Interviewer: The target is tubulin-specific chaperone A from Agaricomycetes: MSDVASLRKQLKIKTGSAKRLYKEHRLYQKEAEDLKRKLDQHIADNAEEWDIKNTRRMLEESGKMITDSATRLGAVVQEIRDLVVAAEQNPELAEDEELMKARETLEEVSV

The starting antibody Fv, numbered sequentially along each chain, is: VH: QVQLVQSGAEVKKPGASVKVSCKASGYTFRKYAINWVRQAPRQGLEWMGMISLTIRKTRYAQKFKDRVTMTRDTSTSTVYMELSSLRSEDTAVYYCARALTYIPERDYLDYWGQGTLVTVSS VL: DIVMTQTPLSLSVTPGQPASISCRSSESLPVLFGYTRLYWYLHKPGQPPQLLIYLVSNRYSGVPDRFSGSGSGTDFTLKISRVEAEDVGVYYCMQKEEGIRTFGGGTKVEIK

Predicted complex (target, then binder):
Amino acid sequence: MSDVASLRKQLKIKTGSAKRLYKEHRLYQKEAEDLKRKLDQHIADNAEEWDIKNTRRMLEESGKMITDSATRLGAVVQEIRDLVVAAEQNPELAEDEELMKARETLEEVSV
Amino acid sequence: QVQLVQSGAEVKKPGASVKVSCKASGYTFRKYAINWVRQAPRQGLEWMGMISLTIRKTRYAQKFKDRVTMTRDTSTSTVYMELSSLRSEDTAVYYCARALTYIPERDYLDYWGQGTLVTVSS
Amino acid sequence: DIVMTQTPLSLSVTPGQPASISCRSSESLPVLFGYTRLYWYLHKPGQPPQLLIYLVSNRYSGVPDRFSGSGSGTDFTLKISRVEAEDVGVYYCMQKEEGIRTFGGGTKVEIK
Repeated sequence: MSDVASLRKQLKIKTGSAKRLYKEHRLYQKEAEDLKRKLDQHIADNAEEWDIKNTRRMLEESGKMITDSATRLGAVVQEIRDLVVAAEQNPELAEDEELMKARETLEEVSV
Repeated sequence: QVQLVQSGAEVKKPGASVKVSCKASGYTFRKYAINWVRQAPRQGLEWMGMISLTIRKTRYAQKFKDRVTMTRDTSTSTVYMELSSLRSEDTAVYYCARALTYIPERDYLDYWGQGTLVTVSS
Repeated sequence: DIVMTQTPLSLSVTPGQPASISCRSSESLPVLFGYTRLYWYLHKPGQPPQLLIYLVSNRYSGVPDRFSGSGSGTDFTLKISRVEAEDVGVYYCMQKEEGIRTFGGGTKVEIK
């Protein structure tokens, strides 16, 4: 497989992985926001201790998933950066669709 | 040496459009996004939008999305910001600034143009 | 859009004294890759804005070590350990999320 074909394939695979991890990360962030609002509402309503404790536990678990997904996403993002640097030095890839998608993904996930 | 040089001051009437240029030099033009930020008199900084020169995409602040257009001319290393349907509230100094958006650790506005005063008055 | 609220609106500081500027976001700012996209800029009269701090706590090249940033979640702080005359201007926090940037309202720092 040529260096060009190999770089294009790796860019495609790693970009796909980053997109999936990013969506997971965003879902956990949204989940944590919703759980925080629910926890605050339970406290304001003087809900039973069980409801408060359970909601607090779920918020903690969501926080762990946020950290885990961020760590895994960071590793994939670094791989994509290295691939982008390599691809940018190859004139045959200057306008390549997978290189452009990788750059877009890097920009999107750097939110 | 990185430079962003903007076009000169403009005086416009309400309802008109203005097109401000930002010419880049001293770096690889296509790798950086150009952002536009304005400051009206006695107001704070306000981000208007950006044009990514790597992936040919634009993003606009919701406030401006119906009136602003950002374009580029790669042959002259220049980005343009056009604001239409001008109102007196659009009187401001308009700045361009660059960011390396696909490298998270460098996605910051490090070099700015000198600013362009746009005055909208009848 | 995320709203960034700065306090105080202005500070009058004796030279050599510390200054502290607070920035609060309307939503918790996410942490991705170990980073929170929170920045501080200084806008001096007659000059374009200049970057001071990126990703909460990192000083940009050439920024004196008397400037420091900290914070997480919704609460962020810029500190100047000893204010000097050259520090006069308006300080802005800024955040980026989903490709959208928003500035705080600014904090004017003056020497008295």

All structures and binding outcomes here are computed from models rather than measured.

How would you categorise heavy-chain p.Lys31Asn with p.Tyr102Lys: affinity-enhancing, affinity-reducing or affinity-neutral?

Designer: Strongly affinity-reducing, the predictions say. Both original residues engage target Glu88, Lys31 through a salt bridge and Tyr102 through a hydrogen bond. The tyrosine also rests against target Arg103 and Leu106. The variant cannot be placed reliably, perhaps because it gives up both that salt bridge and the ring. The starting design remains the reference, the best so far.

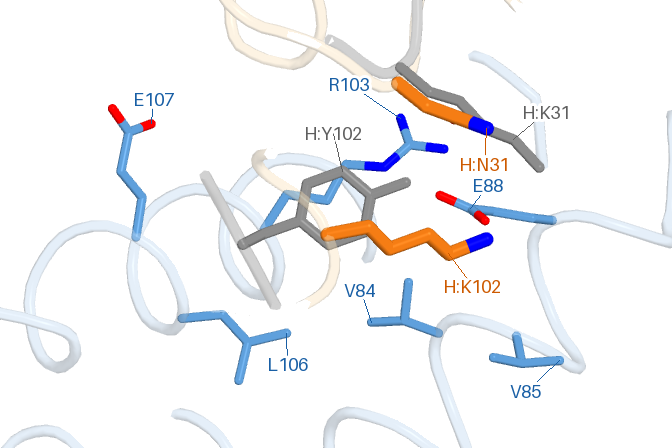
Heavy-chain p.Lys31Asn and p.Tyr102Lys overlaid on the earlier pose, with old side chains gray, new ones orange and target residues, including Glu88 and Arg103, blue. These views use one predicted model apiece and draw its polar contacts as dashes; only those that persist from model to model count as bonds in the text.

Interviewer: Is the interaction likely to be reinforced by heavy-chain p.Thr101Val with light-chain p.Lys96Leu?

Designer: No, it is predicted to be undermined. Heavy-chain Thr101 lies against target Glu107, while light-chain Lys96 has no steady contact. Valine lacks a hydroxyl to offer that carboxylate, but the new pose is uncertain and either mutation could be responsible.

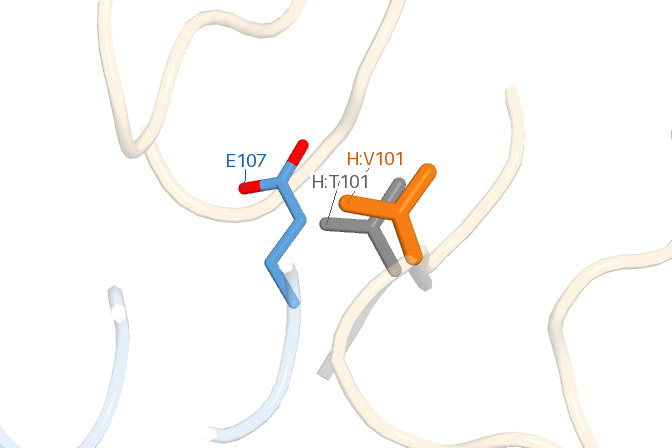
Heavy-chain p.Thr101Val beside target Glu107.

Interviewer: How does heavy-chain p.Thr54Phe with p.Tyr102Phe change binding?

Designer: It severely erodes predicted binding, leaving no dependable pose. A bulky ring replaces the threonine against target Arg103, and position 102 loses the hydroxyl that bonds to target Glu88. Either could be costly.

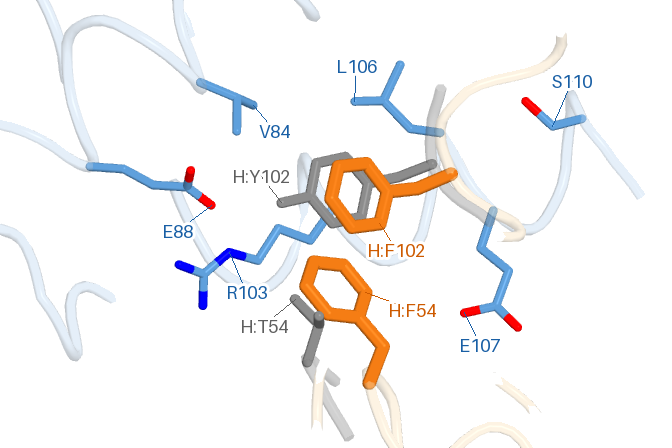
Heavy-chain p.Thr54Phe and p.Tyr102Phe near target Glu88, Arg103 and Leu106.

Interviewer: What would you expect from heavy-chain p.Leu109Phe with light-chain p.Val31Glu?

Designer: Probably nothing: computed binding is about the same, so the reference stays. Neither position steadily touches the target, before or after. Elsewhere, heavy-chain Ile103 and Pro104 lose contact with target Arg81, and light-chain Phe33 with target Val109, at no evident cost.

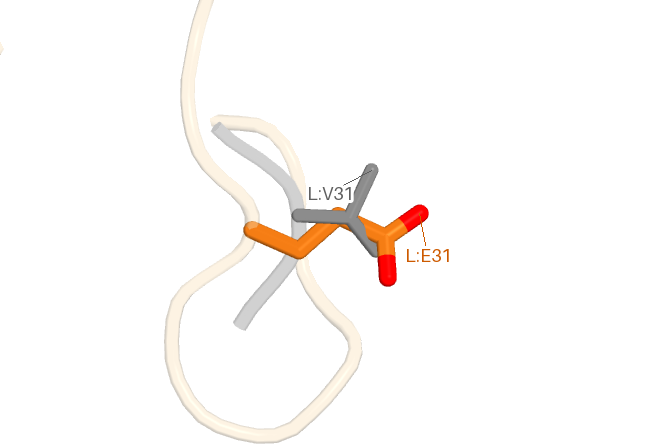
Light-chain p.Val31Glu, with the old binder overlaid on the new pose.

Interviewer: Compared with the reference, does heavy-chain p.Pro104Ile with p.Leu109Phe improve binding?

Designer: Yes, predicted binding improves greatly, and this becomes the reference. The contacts don't explain it: Pro104 sits against target Arg81 and Ser110, whereas isoleucine only grazes Arg81, and position 109 still has no steady contact. Removing proline might relax the CDR-H3 loop, but neither mutation appears alone.

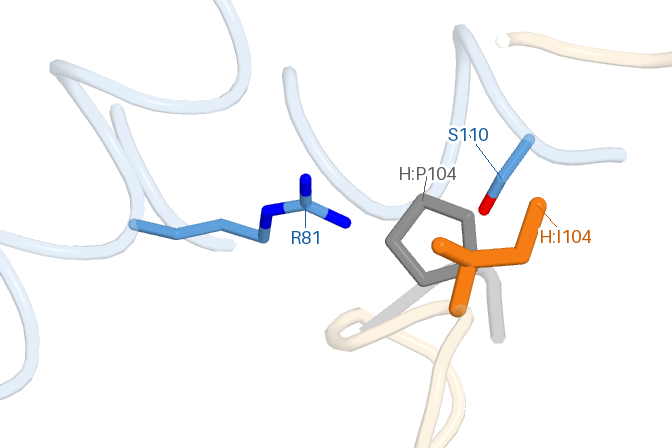
Heavy-chain p.Pro104Ile with target Arg81 and Ser110.

Interviewer: Which category fits heavy-chain p.Ile103Val?

Designer: Affinity-reducing, in the model. Isoleucine leans on target Arg81, and valine loses that contact. Being one carbon smaller, it probably cannot reach.

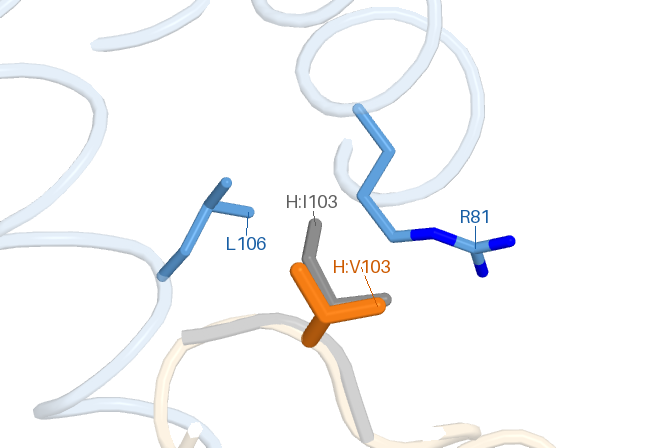
Heavy-chain p.Ile103Val near target Arg81 and Leu106.

Interviewer: Is heavy-chain p.Tyr102Glu likely to reinforce the interaction?

Designer: No, the predictions have it badly undermined, with no reliable pose. In the reference, this tyrosine hydrogen-bonds to target Glu88 and nestles against Arg103, Leu106 and Glu107. Glutamate presumably forfeits the ring's packing while bringing negative charge close to two target glutamates.

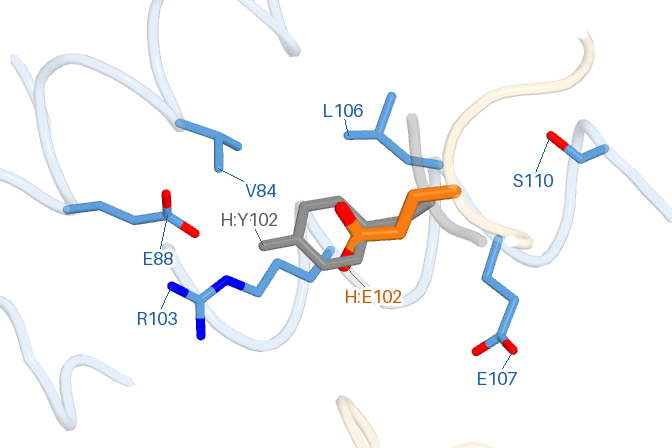
Heavy-chain p.Tyr102Glu among target Glu88, Arg103, Leu106 and Glu107.

Interviewer: Explain briefly how heavy-chain p.Arg59Ser with light-chain p.Arg37Glu changes binding.

Designer: It sharply erodes modelled binding. Heavy-chain Arg59 rests on target Val111, and light-chain Arg37 hydrogen-bonds to the backbone of target Ser110 and Val111. Serine is much shorter, and glutamate cannot donate those bonds. Both may matter, though the variant's placement is unresolved.

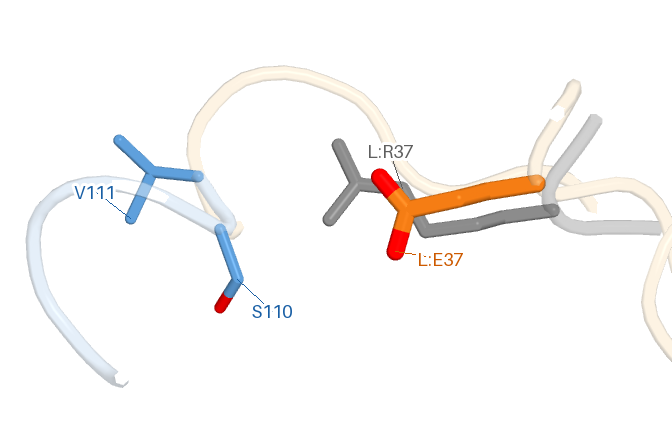
Light-chain p.Arg37Glu beside target Ser110 and Val111.

Interviewer: What should heavy-chain p.Thr54Tyr with light-chain p.Glu98Ile do to binding strength, if anything?

Designer: It is expected to weaken it greatly. Heavy-chain Thr54 fits against target Arg103 and Glu104, while light-chain Glu98 just brushes target Arg26 and Val111. No trustworthy pose emerges. A ring at position 54 may crowd the target helix, but both aromatic replacements come with a second mutation.

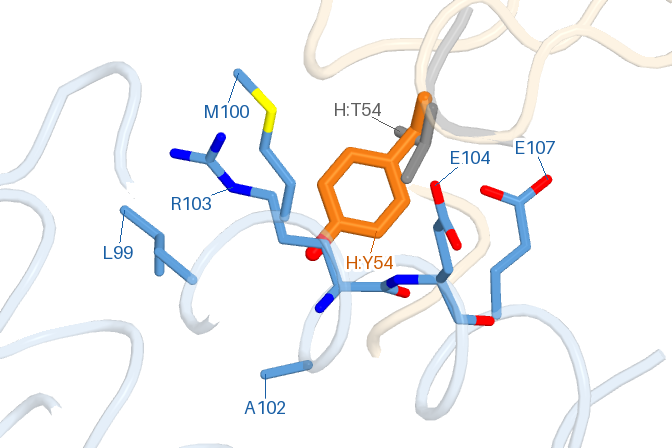
Heavy-chain p.Thr54Tyr overlaid on the earlier pose, near target Met100, Arg103 and Glu104.

Interviewer: Does heavy-chain p.Ile55Leu with p.Ile103Ser bind better than the reference?

Designer: No, computed binding declines steeply, and the pose is uncertain. The first isoleucine contacts target Glu104 and Glu107, the second target Arg81. Since valine at 103 already hurts, the smaller, polar serine is a plausible cause, although leucine may contribute.

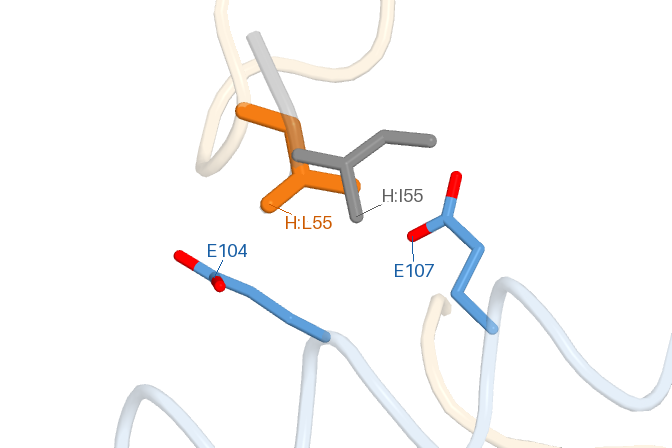
Heavy-chain p.Ile55Leu overlaid on the earlier pose, beside target Glu104 and Glu107.

Interviewer: How would you categorise heavy-chain p.Tyr102Phe with light-chain p.Glu98Tyr?

Designer: As markedly affinity-reducing, by prediction, without a settled pose. Phenylalanine keeps the ring but cannot hydrogen-bond to target Glu88, and the light chain loses an acid that skims target Arg26 and Val111. Every variant replacing heavy-chain Tyr102 fares poorly, suggesting its hydroxyl matters, though phenylalanine is never tried alone.

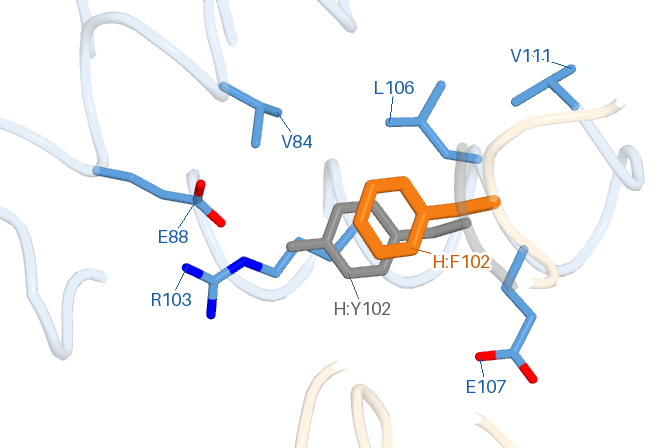
Heavy-chain p.Tyr102Phe with target Glu88, Arg103, Leu106 and Glu107.

Interviewer: Would heavy-chain p.Thr101His reinforce the interaction?

Designer: No, the modelled interaction is undermined. Histidine still meets target Glu107, but the pose shifts, possibly to accommodate its bulk. Heavy-chain Arg56 gains a salt bridge to target Glu95 and contact with target Met100, and heavy-chain Ile55 reaches target Arg103. That apparently cannot repay three heavy-chain losses: Lys31's salt bridge to target Glu88, Ser52's hydrogen bond to target Glu107, and Ile103's contact with target Arg81.

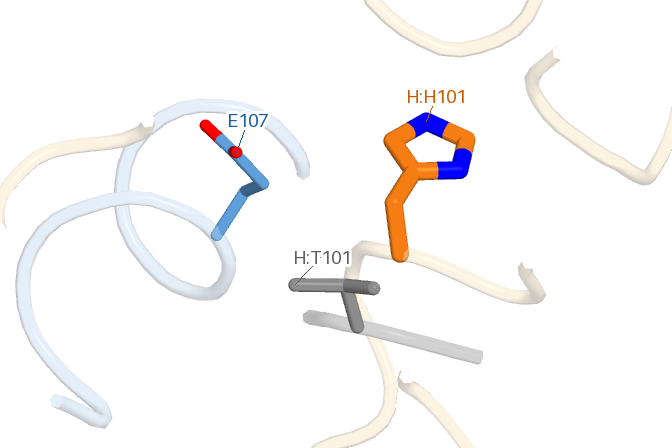
Heavy-chain p.Thr101His beside target Glu107.

Interviewer: How does light-chain p.Glu97Asn change binding?

Designer: It boosts predicted binding and joins the reference. This CDR-L3 glutamate has no steady contact, and asparagine only grazes target Val111. The benefit may come from removing negative charge near the target's acidic end.

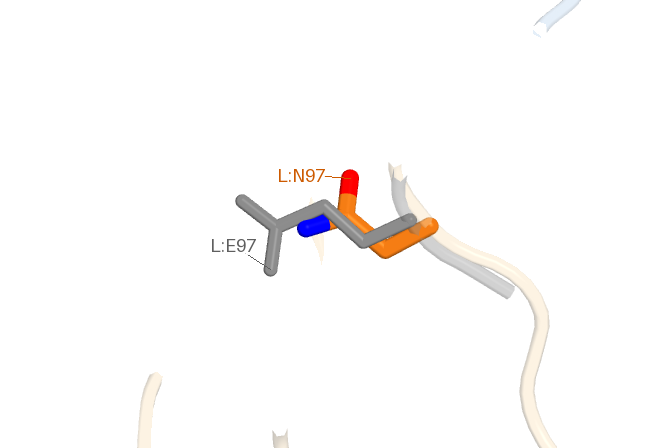
Close-up of light-chain p.Glu97Asn.

Interviewer: What would you expect heavy-chain p.Ala33Ser to do?

Designer: Probably nothing, as computed binding is on a par. Neither side chain at this CDR-H1 position steadily engages the target, and the reference is unchanged.

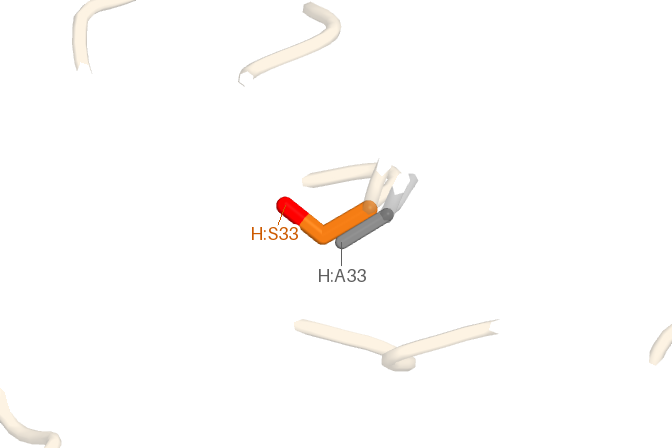
Close-up of heavy-chain p.Ala33Ser.

Interviewer: Against the reference, does heavy-chain p.Ala33Ser with p.Ile55Lys improve binding?

Designer: Yes, predicted binding improves, and both are kept. Serine lightly touches target Glu107, while lysine gives up isoleucine's contacts with target Glu104 and Glu107 and finds no steady partner. Heavy-chain Leu53 now settles against both glutamates and target Arg103, which heavy-chain Thr54 releases. Serine alone is neutral, so lysine seems to matter, possibly together with it, by rearranging CDR-H2 or adding positive charge near an acidic helix.

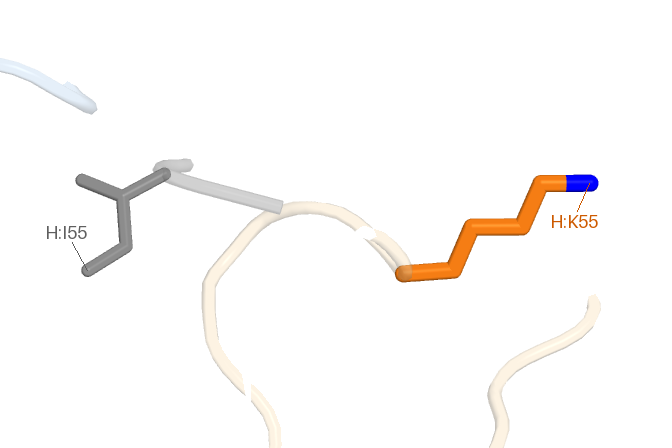
Heavy-chain p.Ile55Lys, with the old binder overlaid on the new pose.

Interviewer: Which design is best overall?

Designer: The one carrying heavy-chain p.Ala33Ser, p.Ile55Lys, p.Pro104Ile and p.Leu109Phe, plus light-chain p.Glu97Asn. It has a confidently modelled interface and is predicted to bind far better than the start: VH: QVQLVQSGAEVKKPGASVKVSCKASGYTFRKYSINWVRQAPRQGLEWMGMISLTKRKTRYAQKFKDRVTMTRDTSTSTVYMELSSLRSEDTAVYYCARALTYIIERDYFDYWGQGTLVTVSS VL: DIVMTQTPLSLSVTPGQPASISCRSSESLPVLFGYTRLYWYLHKPGQPPQLLIYLVSNRYSGVPDRFSGSGSGTDFTLKISRVEAEDVGVYYCMQKNEGIRTFGGGTKVEIK

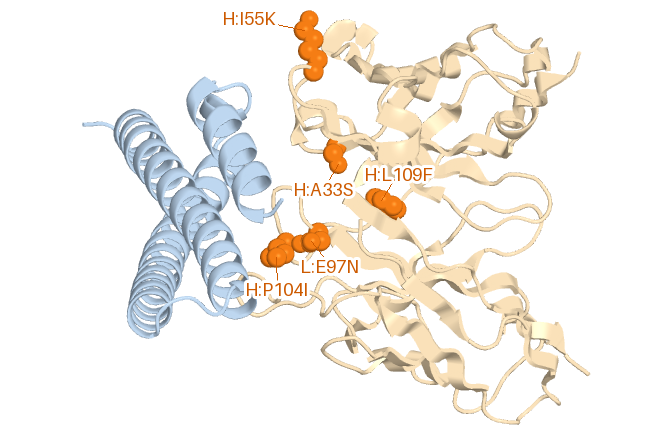
The final complex, with the target pale blue, the binder pale orange and side chains differing from the start as orange spheres.

Interviewer: What does this target want from a binder?

Designer: The predictions favor complementary charges around a tyrosine. Heavy-chain Tyr102 bonds to target Glu88 and lies against Arg103, Leu106 and Glu107. Heavy-chain Arg30, Lys31, Arg56 and Glu105 pair with target Glu95, Glu88, Glu104 and Arg81, respectively. Small hydroxyl side chains at heavy-chain 52 and 101 bond to target Glu107, while heavy-chain Leu53 and light-chain Phe33 supply nonpolar packing. Light-chain Arg37 holds the backbone of target Ser110 and Val111, and light-chain Glu98 pairs with target Arg26.

They also favor isoleucine at heavy-chain 103 and neutral asparagine at light-chain 97. They argue against replacing heavy-chain Tyr102, enlarging Thr101 or shortening Ile103 and, less certainly, against rings at heavy-chain 54 or an acid at light-chain 37.